Researcher: The target is threonine aldolase from Hyphomicrobiales, possibly just one domain of it.

Target sequence: MIFSSDNWSGAAQFDAYFAGDLWLNLARHANAMAAHLAEGITASKTSRLAWQADTNEVFAILKKDVAAKLRQRGAIFYDWPVPQDLDGSLAPDEGLHRLVTSFATRADDVDLFVSAC

Starting antibody Fv, with heavy (H:) and light (L:) chains each numbered sequentially: VH: EVQLQQSGTVLARPGTSVKMSCKASGYTFTKHAMHWVKQRPGQGLEWIGSINPKNGKTNYKQKFKGKAKLTAVTSASTAYMEVNSLTNEDSAVYYCTRESYAGAFDYWGQGTLVTVSA VL: DIQMTQTTSSLSASLGDRVTIGCRASQDVGKYVNWYQQKPDGAVRLLIYYASFRRSGVPSRFSGSGSGTHFSLTISNLEQEDIGTYFCHQTFGLVTTFGSGTKLEIK

Computed backbone of the complex, before any changes:
């Protein structure tokens, strides 16, 4: 389950090869996956959002052991530097992470991610 | 919190026009398309059209082309719909509603009742 | 235009019941179907988007399923506040359309 922009290197290719309604629906799919991910994290016991989700990006505050468990299960996502306006609001055992969805993100991937939270 | 506040009830005569408003708050107005939906008494929901507030681009259901006109004033975070050449068939509640990034209508105005009578 | 058909126009059930409301699309719309509740006072709210994703703040007794042309909304453990009319909605096409609605009454 991949929540990084590394697999989005083909996004410009889709724009060049796809027109109109197909590209809109691919973007809406990615955004629906991000909304679902954000809702699952908000409902979780251990994890929360750093701020409201925007398009296909979700910024999550995870416990370090939760993040390690997710990566051990094959999740791929970025660590994100804590901005100044959030500095001091994270516990020492927490980190900020950027989660990116795509047209290829499956609902099962989102559900599996949220289950470890 | 996101809110869509619509203008009040309109009593209109046949052949006239009505312009109603939808004032948005609690989000960046230009980031979400605004949609308009018609509901006649005892009937279901009928999509009229949409406007992209950033560039003013509109889409209409075919039957409403030339009948409804959608506009937006970004400085006031307000969308407008004008319905012309009113007939009894235009008597309805009209809703504005915001398009989420996933394409669903996630926030709805309270509706504007328009009554057309001789 | 893509037609959305809700063959059941009204439905009467008892408190605590499980009810299922169906919706059929005239062509394959993938998972681009949403569900709305309209209360008797006219207020409309989004319940389900992307066929099965429950919006934040919607009770877990609401669930959606389906893809392609057949979709359903299930309400488990029916409560008095669930009175209203339920609409499916497709956003696959540029011209978006609603089902005709299913009015839910509690006896």
């Amino acid at each position: 389950m991949i929540f990084s922009s590394d697999n989005w290197s083909g996004a410009a290719q889709f724009d060049a090869y796809f027109a109109g309604d197909l590209w809109l629906n691919l973007a809406r799919h990615a955004n629906a996956m991000a909304a679902h991910l954000a809702e699952g994290i908000t409902a979780s016991k251990t994890s929360r959002l750093a701020w409201q989700a925007d398009t296909n990006e979700v910024f999550a505050i995870l416990k370090k052991d939760v993040a390690a468990k997710l990566r051990q299960r094959g999740a791929i996502f970025y660590d994100w530097p804590v901005p100044q306006d959030l500095d001091g609001s994270l516990a020492p055992d927490e980190g900020l992470h950027r989660l990116v969805t795509s047209f290829a993100t499956r609902a099962d991937d989102v559900d599996l991610f949220v289950s470890a939270c | 919190e996101v809110q869509l506040q619509q203008s009040g009830t309109v009593l209109a005569r046949p052949g006239t026009s009505v312009k109603m408003s939808c004032k948005a708050s609690g989000y960046t107005f230009t980031k979400h398309a605004m949609h308009w939906v018609k509901q006649r008494p005892g009937q279901g929901l009928e999509w009229i059209g949409s406007i992209n507030p950033k560039n003013g681009k509109t889409n209409y259901k075919q039957k409403f082309k030339g009948k409804a006109k959608l506009t937006a004033v970004t400085s006031a975070s307000t969308a407008y719909m004008e319905v012309n050449s009113l007939t009894n068939e235009d008597s309805a509640v009209y809703y504005c509603t915001r398009e989420s990034y996933a394409g669903a209508f996630d926030y709805w105005g309270q509706g504007t009742l328009v009554t057309v009578s001789a | 235009d893509i037609q959305m058909t809700q063959t059941t126009s009204s439905l009467s059930a008892s408190l605590g019941d499980r009810v299922t409301i169906g919706c059929r699309a005239s062509q394959d719309v993938g998972k681009y179907v949403n569900w709305y509740q309209q209360k008797p006072d006219g207020a409309v709210r989004l319940l389900i988007y992307y066929a099965s994703f429950r919006r934040s703040g919607v009770p877990s007794r609401f669930s959606g399923s389906g893809s392609g042309t057949h979709f359903s909304l299930t309400i488990s453990n029916l409560e008095q506040e669930d009175i209203g009319t339920y609409f499916c909605h497709q956003t696959f096409g540029l011209v978006t359309t609603f089902g005709s609605g299913t009015k839910l009454e509690i006896k």

Modeller: All structures and binding outcomes here are computed by a prediction model, not measured.

Researcher: What does L:Tyr32→Ile/L:Phe53→His do to the starting design?

Modeller: Predicted binding is sharply reduced. In the starting template, L:Tyr32 in CDR-L1 rests against target Asn25 and hydrogen-bonds to its backbone, while L:Phe53 in CDR-L2 covers target Ala32, Met33, His36 and Ala107. The mutant has no reliable placement on the target. Histidine may suit that largely nonpolar patch poorly, but the two changes cannot be judged separately.

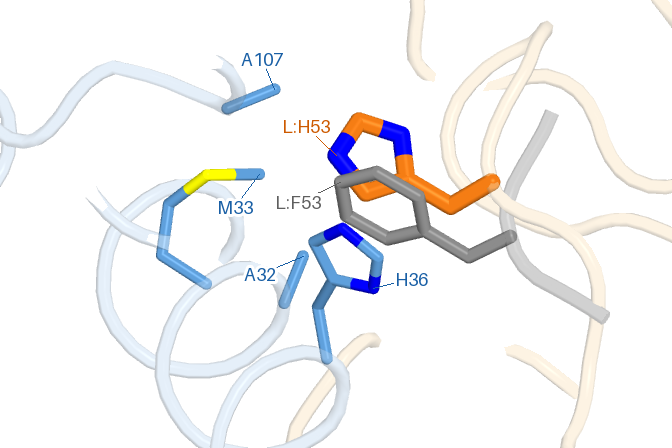
L:Phe53→His beside target Ala32, Met33, His36 and Ala107, with the old side chain gray, the new one orange and target residues blue. These views use one predicted model apiece and draw its polar contacts as dashes; the text goes by what most predictions agree on, which may be fewer bonds.

Researcher: How about L:Lys31→Asp, in CDR-L1?

Modeller: The predicted effect is positive, and this mutant becomes the template. Neither lysine nor aspartate keeps a steady contact with the target, so the contacts do not explain the gain. Reversing the charge could act at a distance or through the loop's shape.

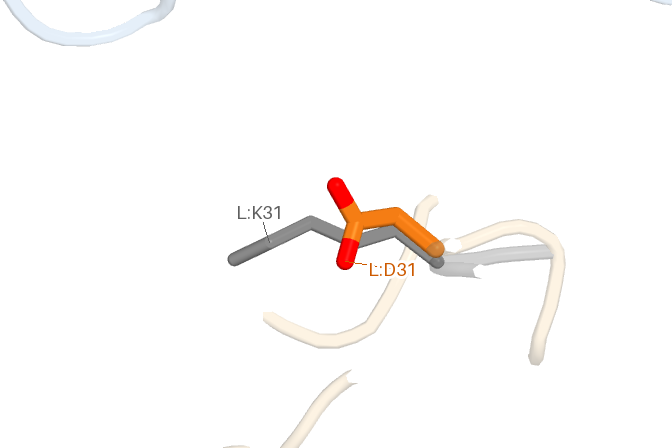
L:Lys31→Asp, with no target residue near enough to draw.

Researcher: And L:Tyr49→Phe/L:Phe53→Met/L:Phe92→Val?

Modeller: That mutant is a much poorer predicted binder. In the template, the framework residue L:Tyr49 lies against target Ala35 and Glu39, with hydrogen bonds to Glu39 and the backbone of His36. L:Phe92 in CDR-L3 leans on target Asn25. The changes remove the tyrosine hydroxyl and the rings at L:53 and L:92 together, and the model finds no convincing arrangement of the complex.

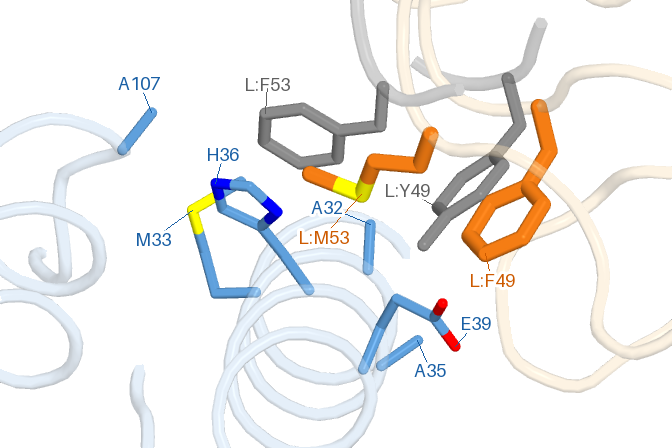
L:Phe53→Met and L:Tyr49→Phe with target Ala32, Met33, Ala35, His36, Glu39 and Ala107.

Researcher: What happens with H:Ala102→Ser, in CDR-H3?

Modeller: Predicted binding is essentially unchanged. Serine sits against target Ala32 just as alanine does. It is nearly as small, which probably lets it fit, and its hydroxyl gains no new partner on the target. The template keeps alanine.

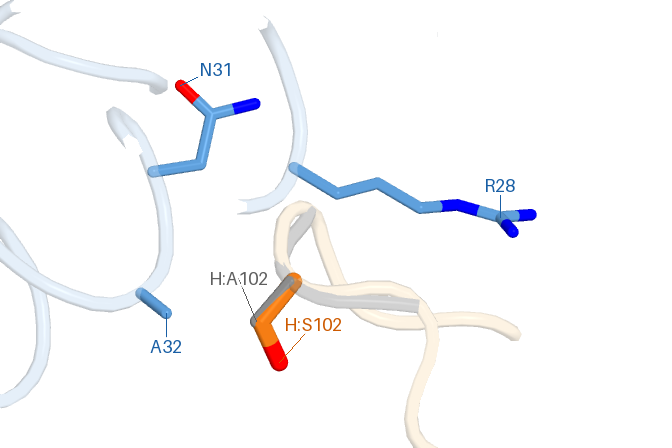
H:Ala102→Ser near target Arg28, Asn31 and Ala32.

Researcher: What about L:Tyr49→Arg alone?

Modeller: It is predicted to be severely damaging. The tyrosine's contacts with target Ala35, His36 and Glu39 give way to an uncertain placement of the whole antibody. Arginine could in principle pair with Glu39, but this site seems to need a rigid ring that lies against the helix and holds a hydroxyl in position.

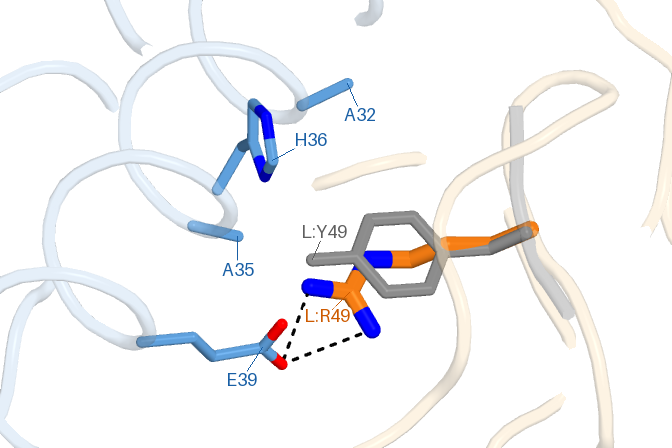
L:Tyr49→Arg beside target Ala32, Ala35, His36 and Glu39.

Researcher: How does H:Tyr101→Gly/L:Tyr32→Leu/L:Phe53→Leu fare?

Modeller: By the model, it is far less likely to bind. H:Tyr101 in CDR-H3 normally contacts target Asn31, Asp54 and Thr55 and hydrogen-bonds to Asp54. Glycine keeps only the backbone hydrogen bond to Asn31. L:Leu32 touches target Asn25 and Arg28 without the tyrosine's hydrogen bond, and L:Leu53 no longer reaches Met33 or Ala107. The antibody shifts, and L:Tyr49 loses its hold on target His36 and Glu39. With losses so widespread, no single change can be blamed.

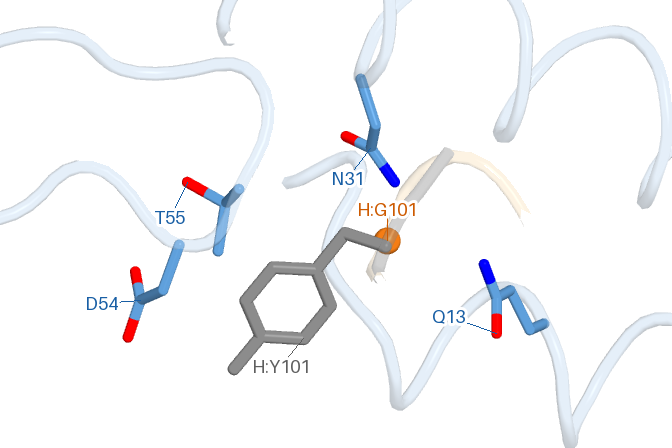
H:Tyr101→Gly with target Gln13, Asn31, Asp54 and Thr55.

Researcher: Take H:Gly103→Asp/L:Tyr49→Arg/L:Ser56→Met.

Modeller: The predicted effect is strongly negative. In the template, H:Gly103 in CDR-H3 just grazes target Arg28, and L:Ser56 in CDR-L2 rests on Glu39. The mutant yields no dependable complex. Arginine at L:49 does that by itself, so this says little about the other two changes.

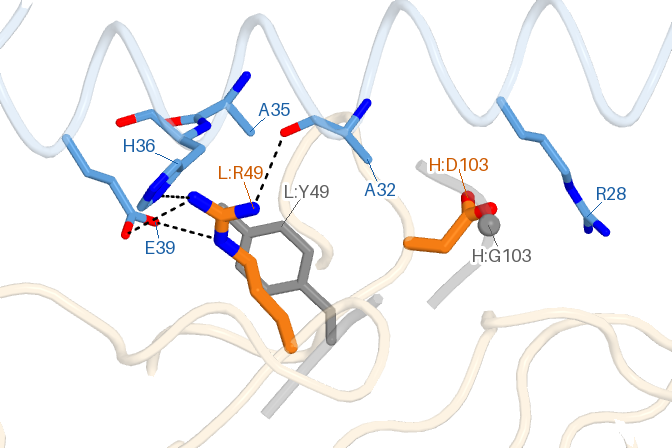
L:Tyr49→Arg and H:Gly103→Asp with target Arg28, Ala32, Ala35, His36 and Glu39.

Researcher: What comes of H:Gly103→Leu/L:Tyr32→Met/L:Phe92→Pro?

Modeller: Predicted binding falls steeply. H:Leu103 and L:Met32 both press against target Arg28, and L:Pro92 brushes it, while the old contacts of L:32 and L:92 with Asn25 disappear. The antibody moves, breaking the salt bridge from H:Glu99 to Arg28 and the hydrogen bond from L:Tyr49 to Glu39. New contacts, including those with target Gln52 and Ala53, do not appear to compensate. Crowding around the arginine is a plausible cause.

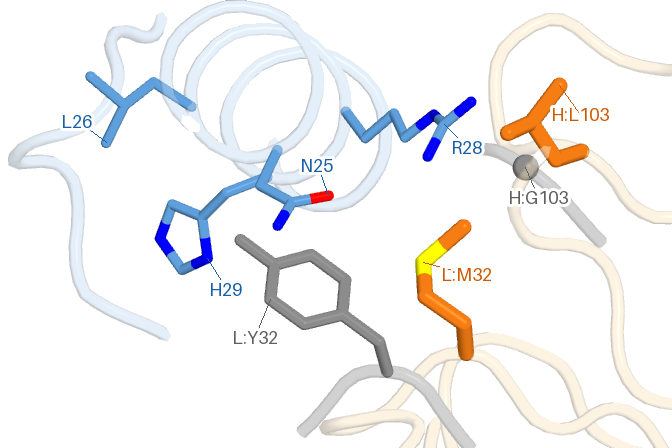
L:Tyr32→Met and H:Gly103→Leu near target Asn25, Leu26, Arg28 and His29.

Researcher: And H:Gly103→Ile on its own?

Modeller: This is a far poorer predicted binder than the template. Isoleucine makes fuller contact with target Arg28 than glycine does, but the antibody is displaced and the H:Glu99 salt bridge breaks again. H:Tyr101 loses its hydrogen bond to target Asp54, and H:Ala102 leaves Ala32, although some contacts form elsewhere. I infer that glycine leaves room for Arg28 to meet H:Glu99, or allows a loop shape that larger residues cannot adopt.

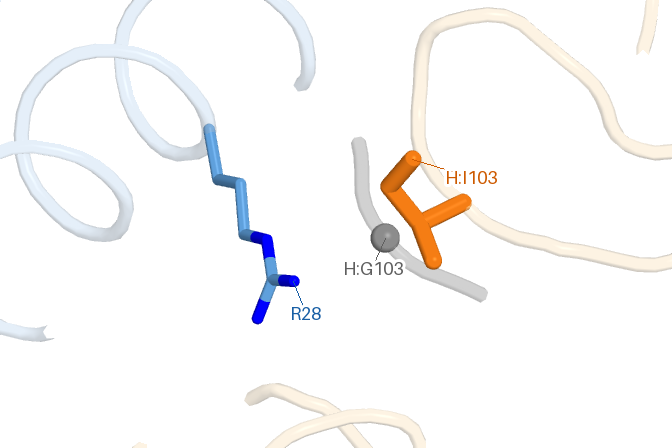
H:Gly103→Ile next to target Arg28.

Researcher: What does the model make of H:Tyr101→Gln?

Modeller: Predicted binding is reduced. Glutamine keeps the backbone hydrogen bond to target Asn31, touches Asn31, Ala35, Ala53 and Asp54, and hydrogen-bonds to the backbone of Thr55. L:Tyr49 also gains a bond to the Ala35 backbone. However, the tyrosine's hydrogen bond to Asp54 is gone, as is the salt bridge between H:Glu99 and Arg28. Those polar pairings seem to be worth more than the new contacts.

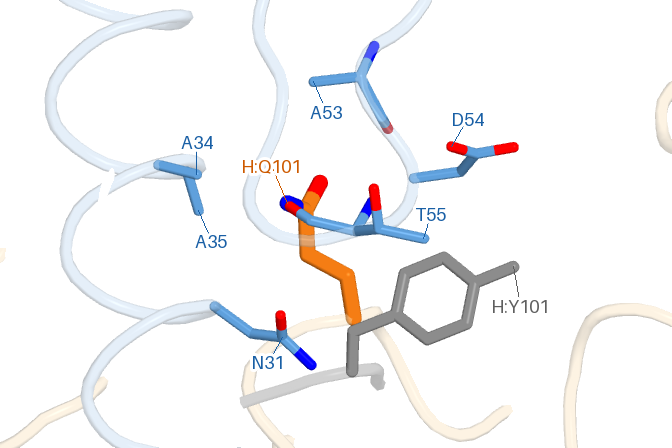
H:Tyr101→Gln among target Asn31, Ala34, Ala35, Ala53, Asp54 and Thr55.

Researcher: How about H:Tyr101→Phe/H:Gly103→Asn/L:Tyr50→Ala?

Modeller: The combination is predicted to be very damaging. In the template, L:Tyr50 in CDR-L2 hydrogen-bonds to target His29 and lies across His29, Ala32 and Met33. Alanine cannot cover that surface, phenylalanine at H:101 has no hydroxyl for Asp54, and asparagine adds bulk beside Arg28. Any of these could explain why the model cannot place the mutant with confidence.

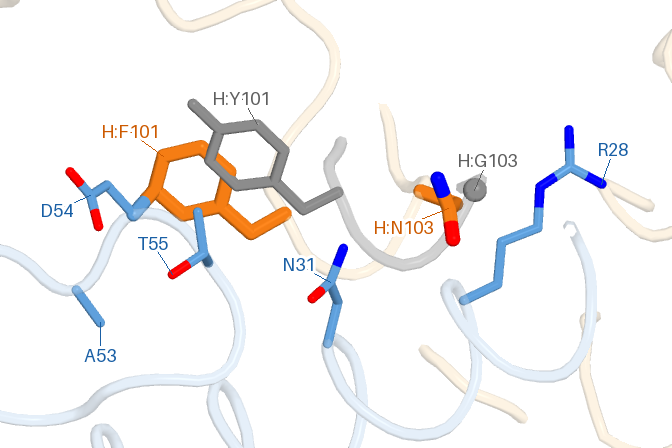
H:Tyr101→Phe and H:Gly103→Asn with target Arg28, Asn31, Ala53, Asp54 and Thr55.

Researcher: What is the effect of L:Phe53→Leu by itself?

Modeller: The model makes this mutant less likely to bind. Leucine still meets target Ala32 and His36 but falls short of Met33 and Ala107. Nearby, L:Tyr49 loses its bond to the His36 backbone and its contact with Glu39, as it does in the triple mutant containing L:Leu53. Being hydrophobic is apparently not enough here. The broad ring seems both to span the patch and to keep the tyrosine seated.

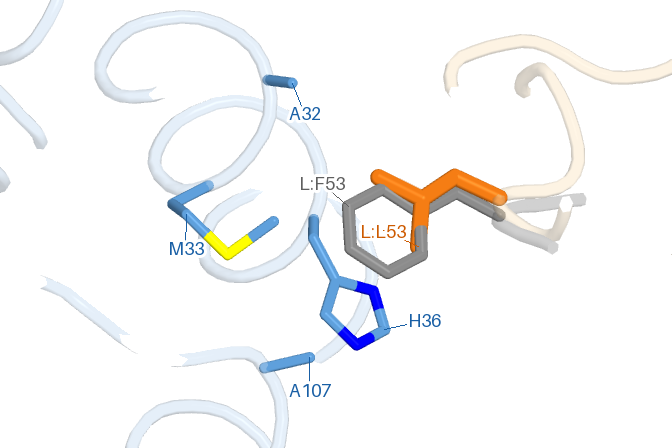
L:Phe53→Leu facing target Ala32, Met33, His36 and Ala107.

Researcher: And H:Glu99→Asp/L:Tyr50→Leu/L:Gly93→Thr?

Modeller: Its predicted effect is heavily negative, and no trustworthy complex emerges. Aspartate keeps the charge of H:Glu99 in CDR-H3 but has less reach toward target Arg28. Leucine cannot replace the hydrogen bond from L:Tyr50 to His29. In CDR-L3, the backbone of L:Gly93 hydrogen-bonds to target Asn25 and Arg28, a geometry that threonine might distort. Their separate costs are unknown.

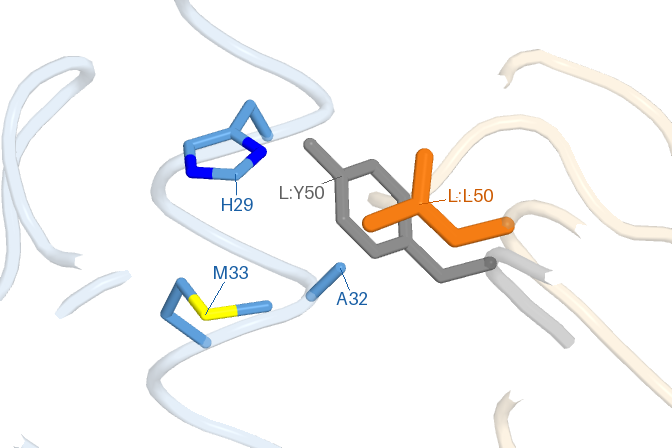
L:Tyr50→Leu beside target His29, Ala32 and Met33.

Researcher: What happens with L:Tyr32→Ser/L:Ser56→Gln/L:Thr91→Arg?

Modeller: Predicted binding is improved, and all three changes enter the template. L:Ser32 gives up the tyrosine's contacts with target Asn25. L:Gln56 stays against Glu39 and adds a hydrogen bond to it through its own backbone. In CDR-L3, L:Arg91 keeps threonine's backbone hydrogen bond to target Arg28 and also lies along that residue. This brings like charges close, but arginines can stack, which may offset the repulsion. The smaller serine might make room for this, though no change can be credited alone.

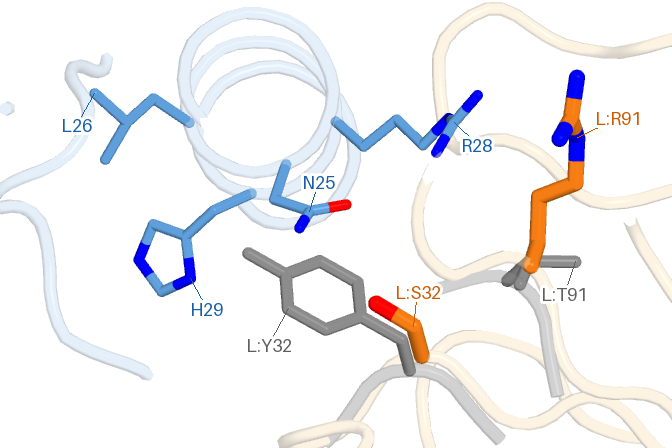
L:Thr91→Arg and L:Tyr32→Ser near target Asn25, Leu26, Arg28 and His29.

Researcher: How does L:Tyr49→Phe/L:Arg55→Gln compare with that template?

Modeller: It is a poorer predicted binder. L:Phe49 retains only the contact with target Ala35, lacking the hydroxyl that bonds to His36 and Glu39. In CDR-L2, L:Gln55 loses the arginine's faint contact with Glu39. H:Tyr101 picks up target Ala35 and Ala53 but drops its hydrogen bond to Asp54, and L:Gly93 drops its bond to Arg28. The missing hydroxyl is a likely cause, although removing a positive charge near Glu39 may contribute.

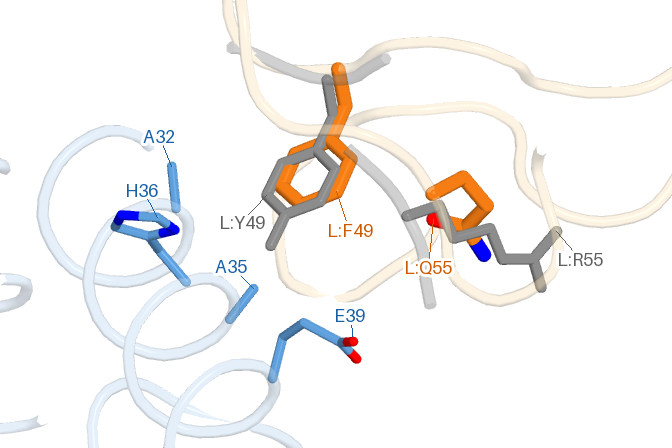
L:Tyr49→Phe and L:Arg55→Gln with target Ala32, Ala35, His36 and Glu39.

Researcher: What about L:Gly30→Glu/L:Val95→Leu?

Modeller: This pair is predicted to be advantageous, so both changes are kept. Neither L:30 in CDR-L1 nor L:95 in CDR-L3 touches the target steadily, before or after, and the contacts leave the gain unexplained. Like L:Asp31, the glutamate makes CDR-L1 more negative, but its effect cannot be separated from the leucine's.

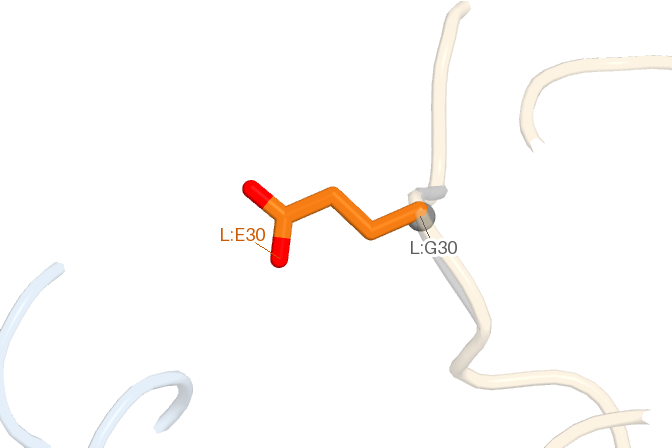
L:Gly30→Glu, with no target residue within drawing range.

Researcher: Which design is best overall?

Modeller: That latest template, a far better predicted binder than the start, with a confidently modelled interface. It carries L:Gly30→Glu/L:Lys31→Asp/L:Tyr32→Ser/L:Ser56→Gln/L:Thr91→Arg/L:Val95→Leu and the original heavy chain.

Its sequence is: VH: EVQLQQSGTVLARPGTSVKMSCKASGYTFTKHAMHWVKQRPGQGLEWIGSINPKNGKTNYKQKFKGKAKLTAVTSASTAYMEVNSLTNEDSAVYYCTRESYAGAFDYWGQGTLVTVSA VL: DIQMTQTTSSLSASLGDRVTIGCRASQDVEDSVNWYQQKPDGAVRLLIYYASFRRQGVPSRFSGSGSGTHFSLTISNLEQEDIGTYFCHQRFGLLTTFGSGTKLEIK

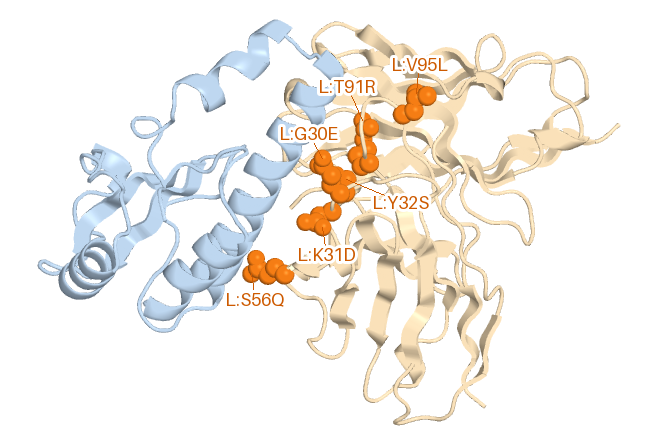
The whole final complex, with the target pale blue, the binder pale orange and side chains that differ from the start as orange spheres.

Researcher: So what does this target want from a binder?

Modeller: The predictions favor aromatic side chains along the target helix from His29 to Glu39: phenylalanine at L:53 to span the nonpolar patch, and tyrosines at L:49 and L:50 to combine packing with hydrogen bonds, though L:50 is never changed alone. Tyrosine is also preferred at H:101, facing target Asn31, Thr55 and Asp54, the last of which forms a salt bridge with H:Lys31. Around target Arg28, the favored arrangement is glutamate at H:99, glycine at H:103 and backbone hydrogen bonds from L:Arg91 and L:Gly93, with L:Phe92 on Asn25. Small alanine and serine both suit H:102.

The predicted gains come with an acidic CDR-L1 and with the grouped changes at L:32, L:56 and L:91, leaving the central aromatic contacts intact. The predictions argue against bulk at H:103, replacing the rings at L:49, L:53 or H:101, and accepting extra contacts at the expense of the Arg28 salt bridge.